# Fitting a minibinder to an L,D-transpeptidase domain

The surface covered by this binder is made mostly of loops, with a few strand residues between them, and it mixes serines, charged side chains and aromatic rings. It belongs to the target, an L,D-transpeptidase catalytic domain from Bacillota. The binder is a helical protein of 64 residues.

Target sequence: MTIRVYKAQRALEAWRDGRCVLRAGVSLGPGAAEGRKLREGDLRTPEGGYFVCAKNASSKYYLSLGISYPNARDAREGFARGEITGEQLEAIISAEIGRRRPDWDTPLGGFVMIHGEHPGGRTGDWTAGCAALKNADMRALFEMAEIGDEVEILP

Starting binder: RSEAEIIADMEDYVEEAAREYLSREQRRRLREELAADPEFLRRYASNPEAAQREIEELVRELAQ

A model of the two together, with the target as the first chain:
Amino acid sequence: MTIRVYKAQRALEAWRDGRCVLRAGVSLGPGAAEGRKLREGDLRTPEGGYFVCAKNASSKYYLSLGISYPNARDAREGFARGEITGEQLEAIISAEIGRRRPDWDTPLGGFVMIHGEHPGGRTGDWTAGCAALKNADMRALFEMAEIGDEVEILP
Amino acid sequence: RSEAEIIADMEDYVEEAAREYLSREQRRRLREELAADPEFLRRYASNPEAAQREIEELVRELAQ
């Protein structure tokens, strides 16, 4: 299955066998319109090709799917900016090749999720860069999603 | 569930609870301390909701 996030439209789609099987609105963070995520704390949502690397049924935000940010491109650019070490770069590239959860504890940040609603009922761009769905849509997505499913995040 | 799966779930919850309140370094230390505490992990495995409330209290205390 492929999950597609359209940042400008604030939309998420799930695609299976060439058919759109889910279409939902998303909330992002205040930095989403400024560009793709480059580092921890920028409140931006990543852009590019990722995969589902975690599924958590006991999330604070109902249910969550972990996204494999940073990917190899993110890491190469972060290294070129001097923000991560060569060892951190190689580990992130290795995780992408092996389709494993990358190191989320580098200056590039991590723990980027697709998840449900804020327990306090927040609306608008309330996340720190994660993609939040209404709980009904998050449940439908969570029931279909598997570790390794492709996630495409588009401007 | 394996211990690694319990740790990953717990670490994700710490980040969800703490991202708005704690620095990156504080969040990392909290994750490491809880991951190294086998009695806490056993409580997390048996009653995640209660253990998650413990995490939220720790975050509140650290944010002061």

All structures and binding effects here are computed, and would need experiments to confirm them. Each variant is made from, and compared with, the baseline, meaning the best design so far. Substitutions are always in the binder.

## Helix 1 against target F111 and the S58 loop

Problem. Binder E15, in helix 1, rests against target F111. Is the E15→R variant predicted to out-bind the baseline?

Solution. No, it falls short, and it cannot be placed reliably on the target. Reversing the charge may be unfavorable with target R101 nearby.

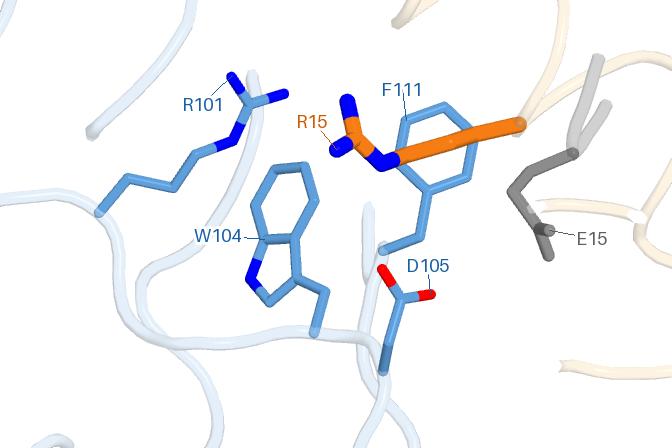
Close-up of E15→R with target R101, W104, D105 and F111, showing the old side chain in gray, the new in orange and target residues in blue. The close-ups each come from a single predicted structure, whose polar contacts are dashed; the text follows the consensus of the predictions, so the two can differ.

Problem. Binder R19, a turn further along, lies against target F111 and hydrogen-bonds to its backbone. In short, what is the expected effect of R19→I?

Solution. It is expected to diminish binding, and the pose becomes uncertain. Isoleucine probably lacks the reach and polar tip that suit this site.

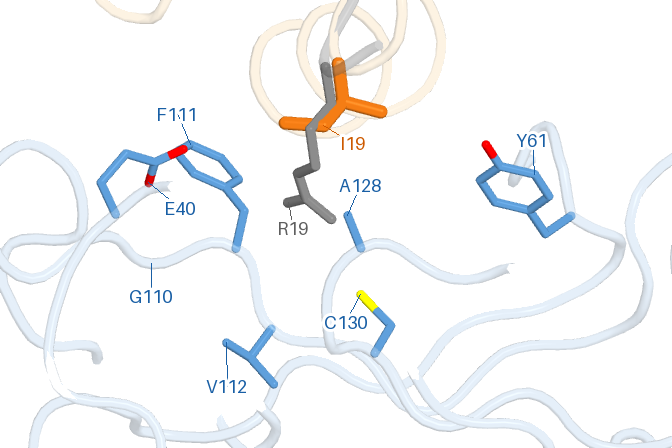
R19→I with target residues including E40, G110, F111 and A128.

Problem. In helix 1, binder D9 hydrogen-bonds to target S58, and binder Y13 leans on target K60. What is the likely effect of D9→T + Y13→S?

Solution. Likely a loss in binding, with no dependable pose. Serine would cover less of the lysine, and threonine is a modest helix former, but their effects cannot be separated.

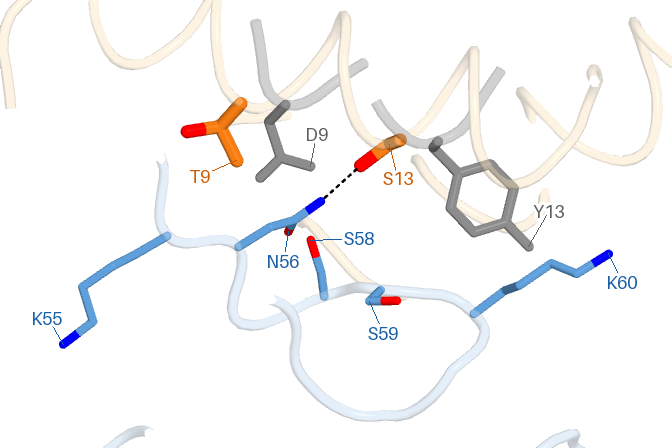
D9→T + Y13→S with target N56, S58, S59 and K60.

Problem. Return to binder R19 and its contacts with the side chain and backbone of target F111. Say whether R19→L raises predicted binding.

Solution. It doesn't; it lowers it, again leaving the placement unresolved. Leucine suits helices better than isoleucine does, so the shared loss more plausibly reflects arginine's missing length or polarity.

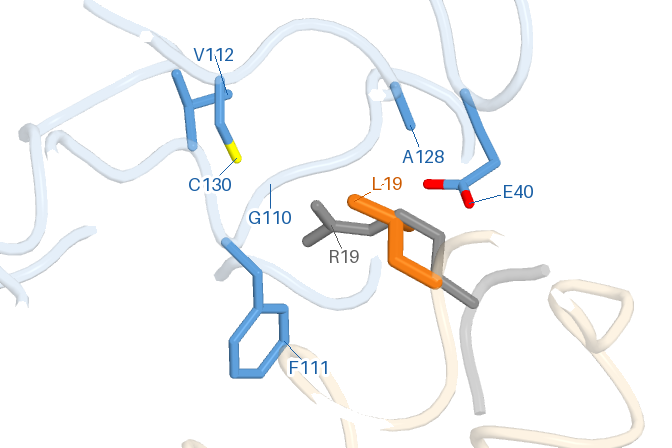
R19→L with target residues including G110, F111, V112 and A128.

Problem. Binder E16, in helix 1, sits against target S59, K60 and Y61, hydrogen-bonding to S59 and the K60 backbone. Is the E16→Q variant predicted to outperform the baseline?

Solution. Yes, and it becomes the baseline. Q16 stays against target K60 and Y61, though without those hydrogen bonds. Binder D9 gains bonds to the backbone of target A57 and S58, while binder D12 loses its salt bridge to target R101. A neutral amide may be cheaper to bury here than a carboxylate.

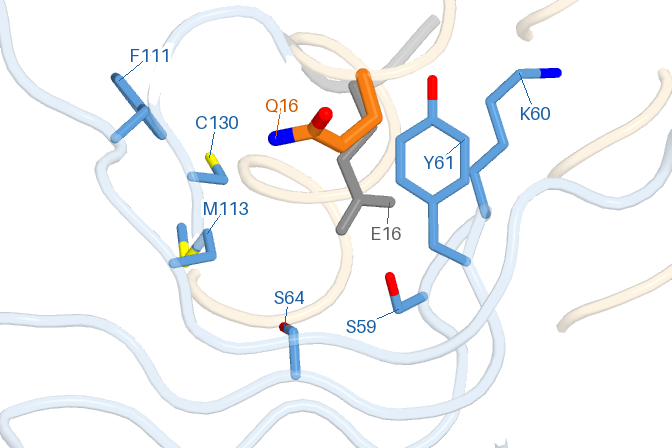
E16→Q with target residues including S59, K60 and Y61.

Problem. Binder D9 now touches target N56 and S58. Its backbone hydrogen-bonds to N56, and it also bonds to the backbone of target A57 and S58. Can D9→S out-bind the baseline in the prediction?

Solution. Yes, it can, and it is carried forward. S9 only grazes target N56 and S58, but binder R19 gains a hydrogen bond to the target G110 backbone, and binder Q52 gains one to target S58. A small, uncharged residue may let the surrounding interface settle better.

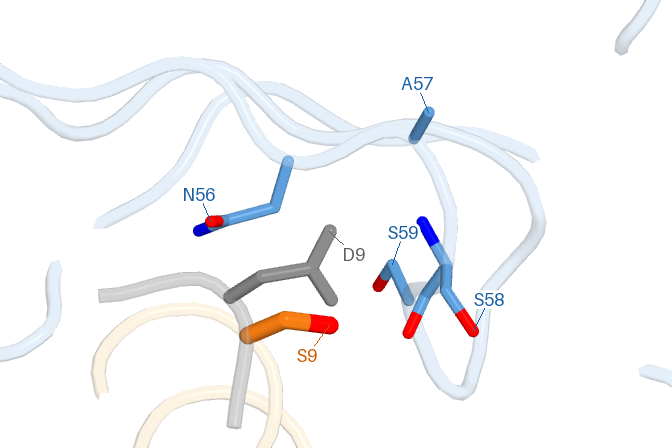
D9→S with target N56, A57, S58 and S59.

## Around target K60 and D105

Problem. Binder E56, in helix 4, forms a salt bridge with target K60. Briefly, what effect is expected of E56→Q?

Solution. It is expected to diminish binding. Q56 makes no lasting contact, and binder R19 loses its bond to target G110. The amide presumably gives up a useful attraction to the lysine.

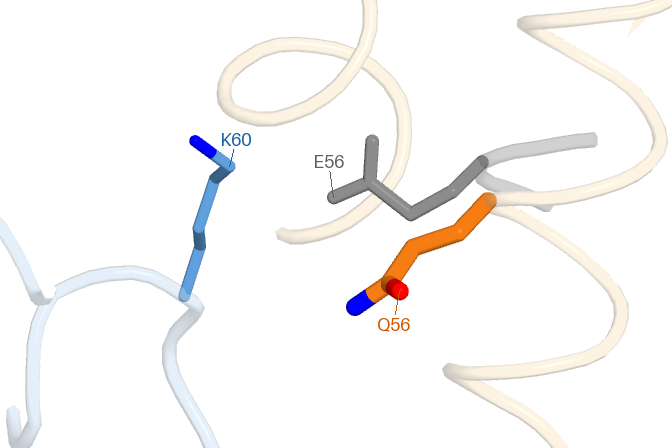
E56→Q with target K60.

Problem. In helix 1, binder E15 meets target F111, and binder A17 meets target K60. What is the likely effect of E15→R + A17→Q?

Solution. Likely a large loss in binding, with no trustworthy pose. E15→R was unfavorable on an earlier baseline. Glutamine may add crowding near target K60, but it is never tested alone.

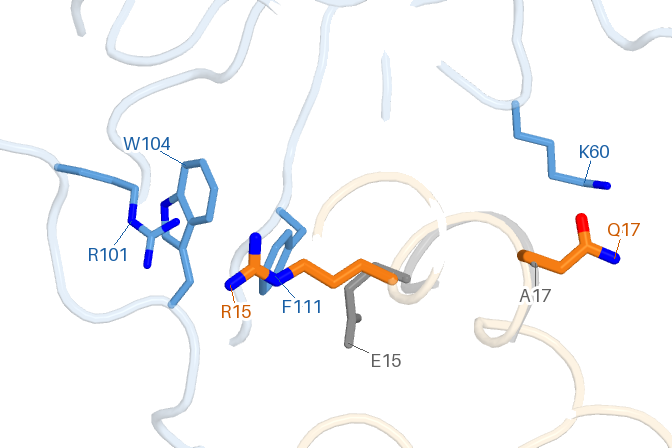
E15→R + A17→Q, laid onto the earlier design's pose, with target K60, R101, W104 and F111.

Problem. Binder R24, in helix 2, hydrogen-bonds to the backbone of target D105 and lies against target P107. Say whether R24→K raises predicted binding.

Solution. It doesn't; it lowers it. K24 instead touches target E40 and bonds to the target T106 backbone. Binder Q16 regains hydrogen bonds to target S59 and K60, but binder D12 fits less closely against target N56, and binder R19 loses target G110. Since the charge is unchanged, arginine's broad, flat guanidinium group probably matters.

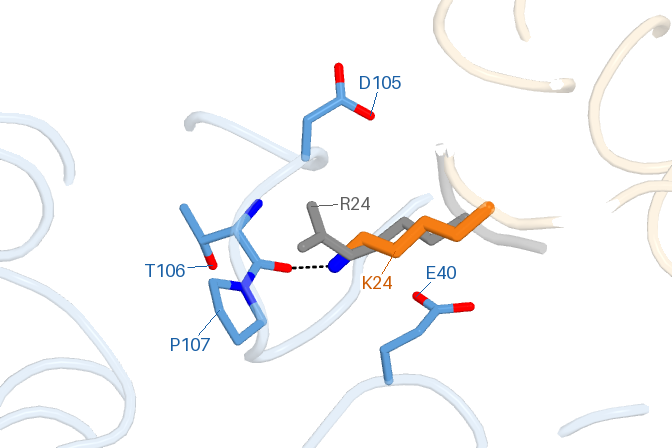
R24→K with target E40, D105, T106 and P107.

## The target N56 strand and the E40 loop

Problem. Binder D12, in helix 1, hydrogen-bonds to target N56 and S64 and nestles against N56 and M113. Binder R42, in helix 3, has no regular target contact. Is D12→E + R42→A predicted to outperform the baseline?

Solution. Yes, and both substitutions are kept. E12 retains the old contacts and adds a hydrogen bond to target S59, while A42 stays clear of the target. Elsewhere, binder R24 gains a bond to the target T106 backbone, binder R19 loses its bond to the F111 backbone, and binder Y13 and Q52 give up contacts with target S59 and S58, respectively. Glutamate's reach is a plausible cause, though this pair cannot establish it.

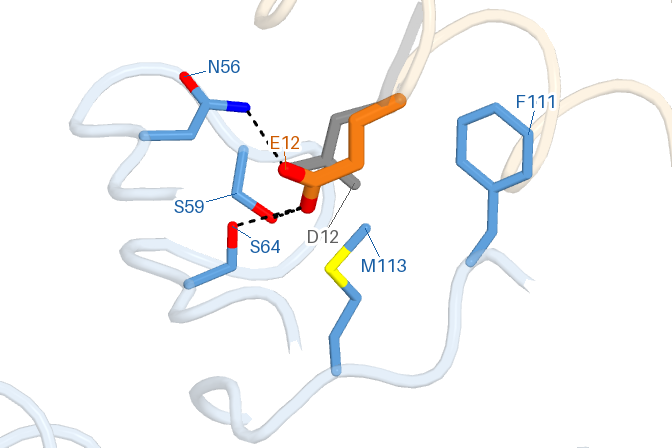
D12→E with target N56, S59, S64, F111 and M113.

Problem. Binder R27, in helix 2, makes a salt bridge to target E40. Is R27→K predicted to out-bind the baseline?

Solution. No, it ties, so arginine stays. K27 preserves the salt bridge, although binder R24 loses its bond to target T106 and binder R28 leaves target D105. Either positive side chain seems adequate here.

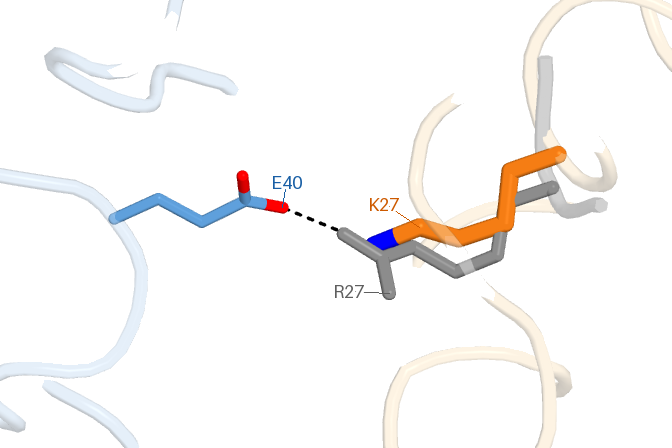
R27→K with target E40.

Problem. Binder E12 hydrogen-bonds to target N56, S59 and S64 and touches target M113. What is the expected effect of E12→D?

Solution. It is expected to diminish binding. D12 keeps the other contacts but misses target S59, and some neighboring contacts revert to their earlier arrangement. Because binder A42 remains, this comparison isolates position 12 and supports the value of the longer side chain.

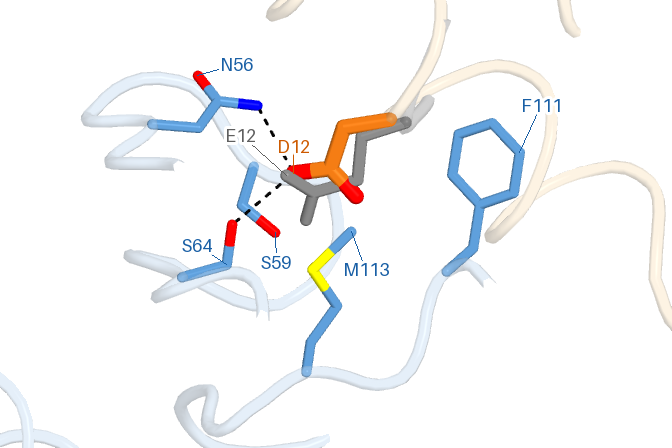
E12→D with target N56, S59, S64, F111 and M113.

Problem. Binder S9 now hydrogen-bonds to target N56. What is the likely effect of S9→A?

Solution. Likely no real change in binding, so serine remains. A9 just brushes target N56, and binder R24 loses its bond to target T106. Small size and neutrality appear to matter more than the hydroxyl.

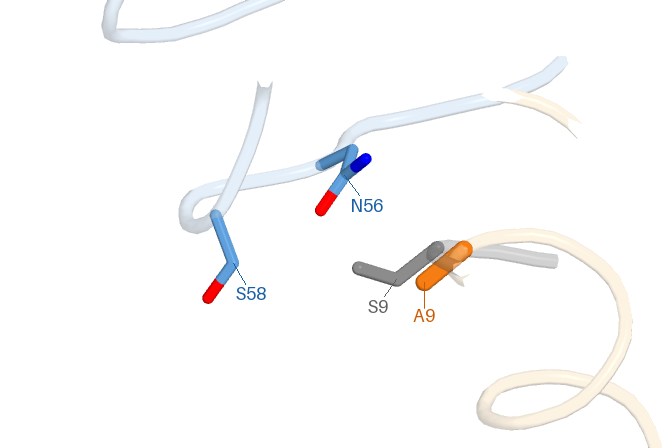
S9→A with target N56 and S58.

## Helix 4 and helix 1 along the serine loop

Problem. Binder P48, in helix 4, makes only glancing contact with target S58. Say whether P48→V raises predicted binding.

Solution. It does, and the variant becomes the baseline. V48 touches target S58 just as lightly, so the contacts do not explain the gain.

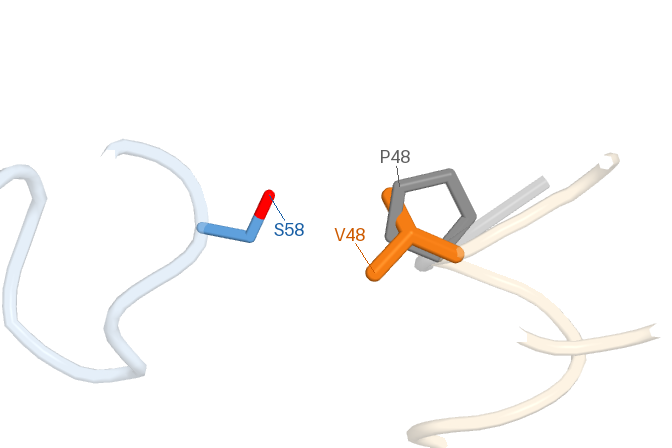
P48→V with target S58.

Problem. Binder E12 still bonds to target N56, S59 and S64, beside target M113. Is the E12→Q variant predicted to outperform the baseline?

Solution. No, it underperforms. Q12 keeps the other contacts but loses the bond to target S59. Aspartate has the charge and glutamine has the length, yet each misses that serine, suggesting that both properties are needed.

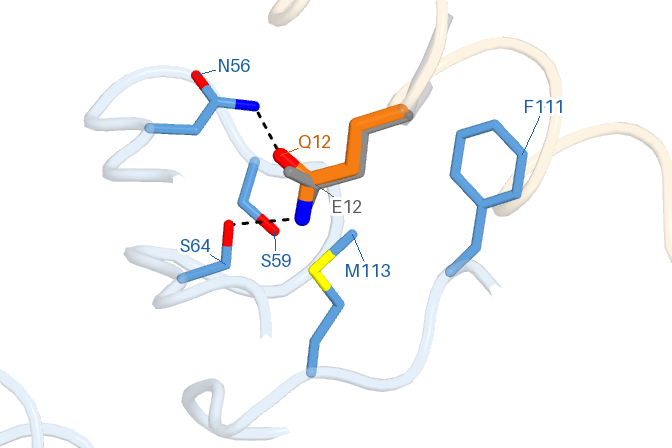
E12→Q with target N56, S59, S64, F111 and M113.

Problem. Binder Q52, in helix 4, hydrogen-bonds to the backbone of target S58. Can Q52→L out-bind the baseline in the prediction?

Solution. No, it falls far short. L52 has no sustained target contact, and binder S9 loses its bond to target N56. Leucine's side chain cannot hydrogen-bond, so the substitution probably removes an anchor for helix 4.

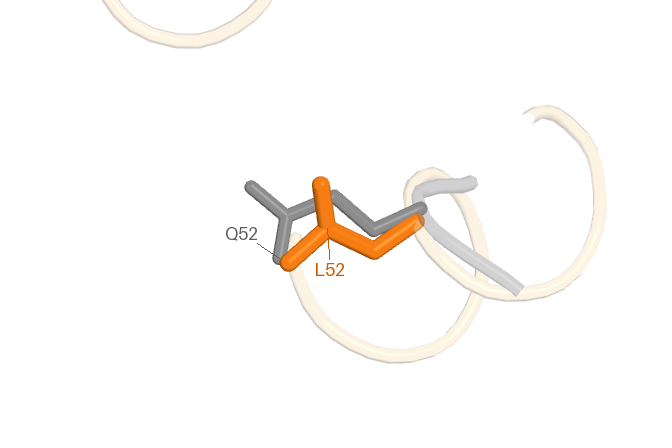
Q52→L, with the old binder laid onto the new pose and no target residue close enough to be drawn.

Problem. Binder E56 is still paired with target K60 in a salt bridge. What is the short answer on the expected effect of E56→D?

Solution. It is expected to leave binding about the same, so glutamate stays. D56 has no persistent target contact, and binder R28 leaves target D105. Aspartate and glutamine both lose the bridge, but only glutamine lowers predicted binding, so nearby negative charge may be enough.

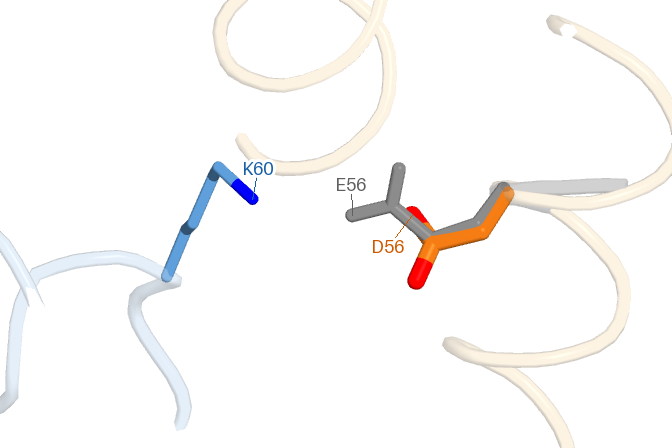
E56→D with target K60.

## What this surface wants

The best design overall carries D9→S + D12→E + E16→Q + R42→A + P48→V. It is predicted to bind far better than the start, with a confidently modelled interface.

Final binder: RSEAEIIASMEEYVEQAAREYLSREQRRRLREELAADPEFLARYASNVEAAQREIEELVRELAQ

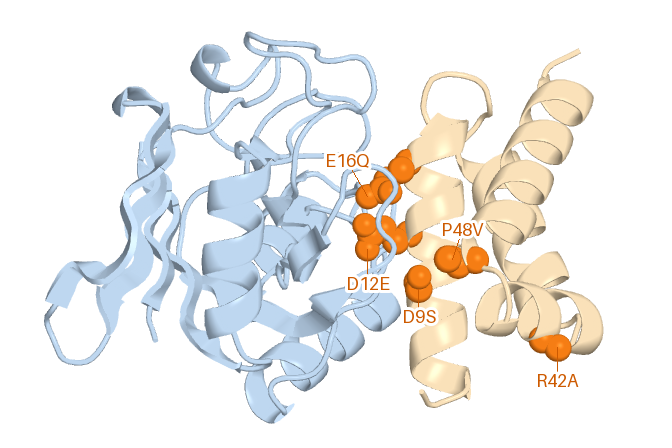
The final complex, with the target pale blue, the binder pale orange and side chains that differ from the start as orange spheres.

Along binder helix 1, the predictions favor a small neutral residue at 9, glutamate at 12 to join target N56, S59 and S64, and glutamine at 16 against target K60 and Y61. They favor keeping binder E15 beside target F111, and binder R19, which ends up against target A128.

In helix 2, they favor arginine at 24 near target D105, and either arginine or lysine at 27 for target E40. In helix 4, they favor glutamine at 52 for the target S58 backbone, an acid at 56 near target K60, and valine over proline at 48. The modelled interface also includes salt bridges from binder E11, E20 and R31 to target R101, R122 and D105, respectively, though no variant tests them.

The predictions argue against hydrophobic replacements at binder positions 19 and 52, arginine at 15, lysine at 24, and shortening or neutralizing the glutamate at 12. Charge is best judged site by site: swapping glutamate for glutamine is predicted to help at 16 but to hurt at 12 and 56.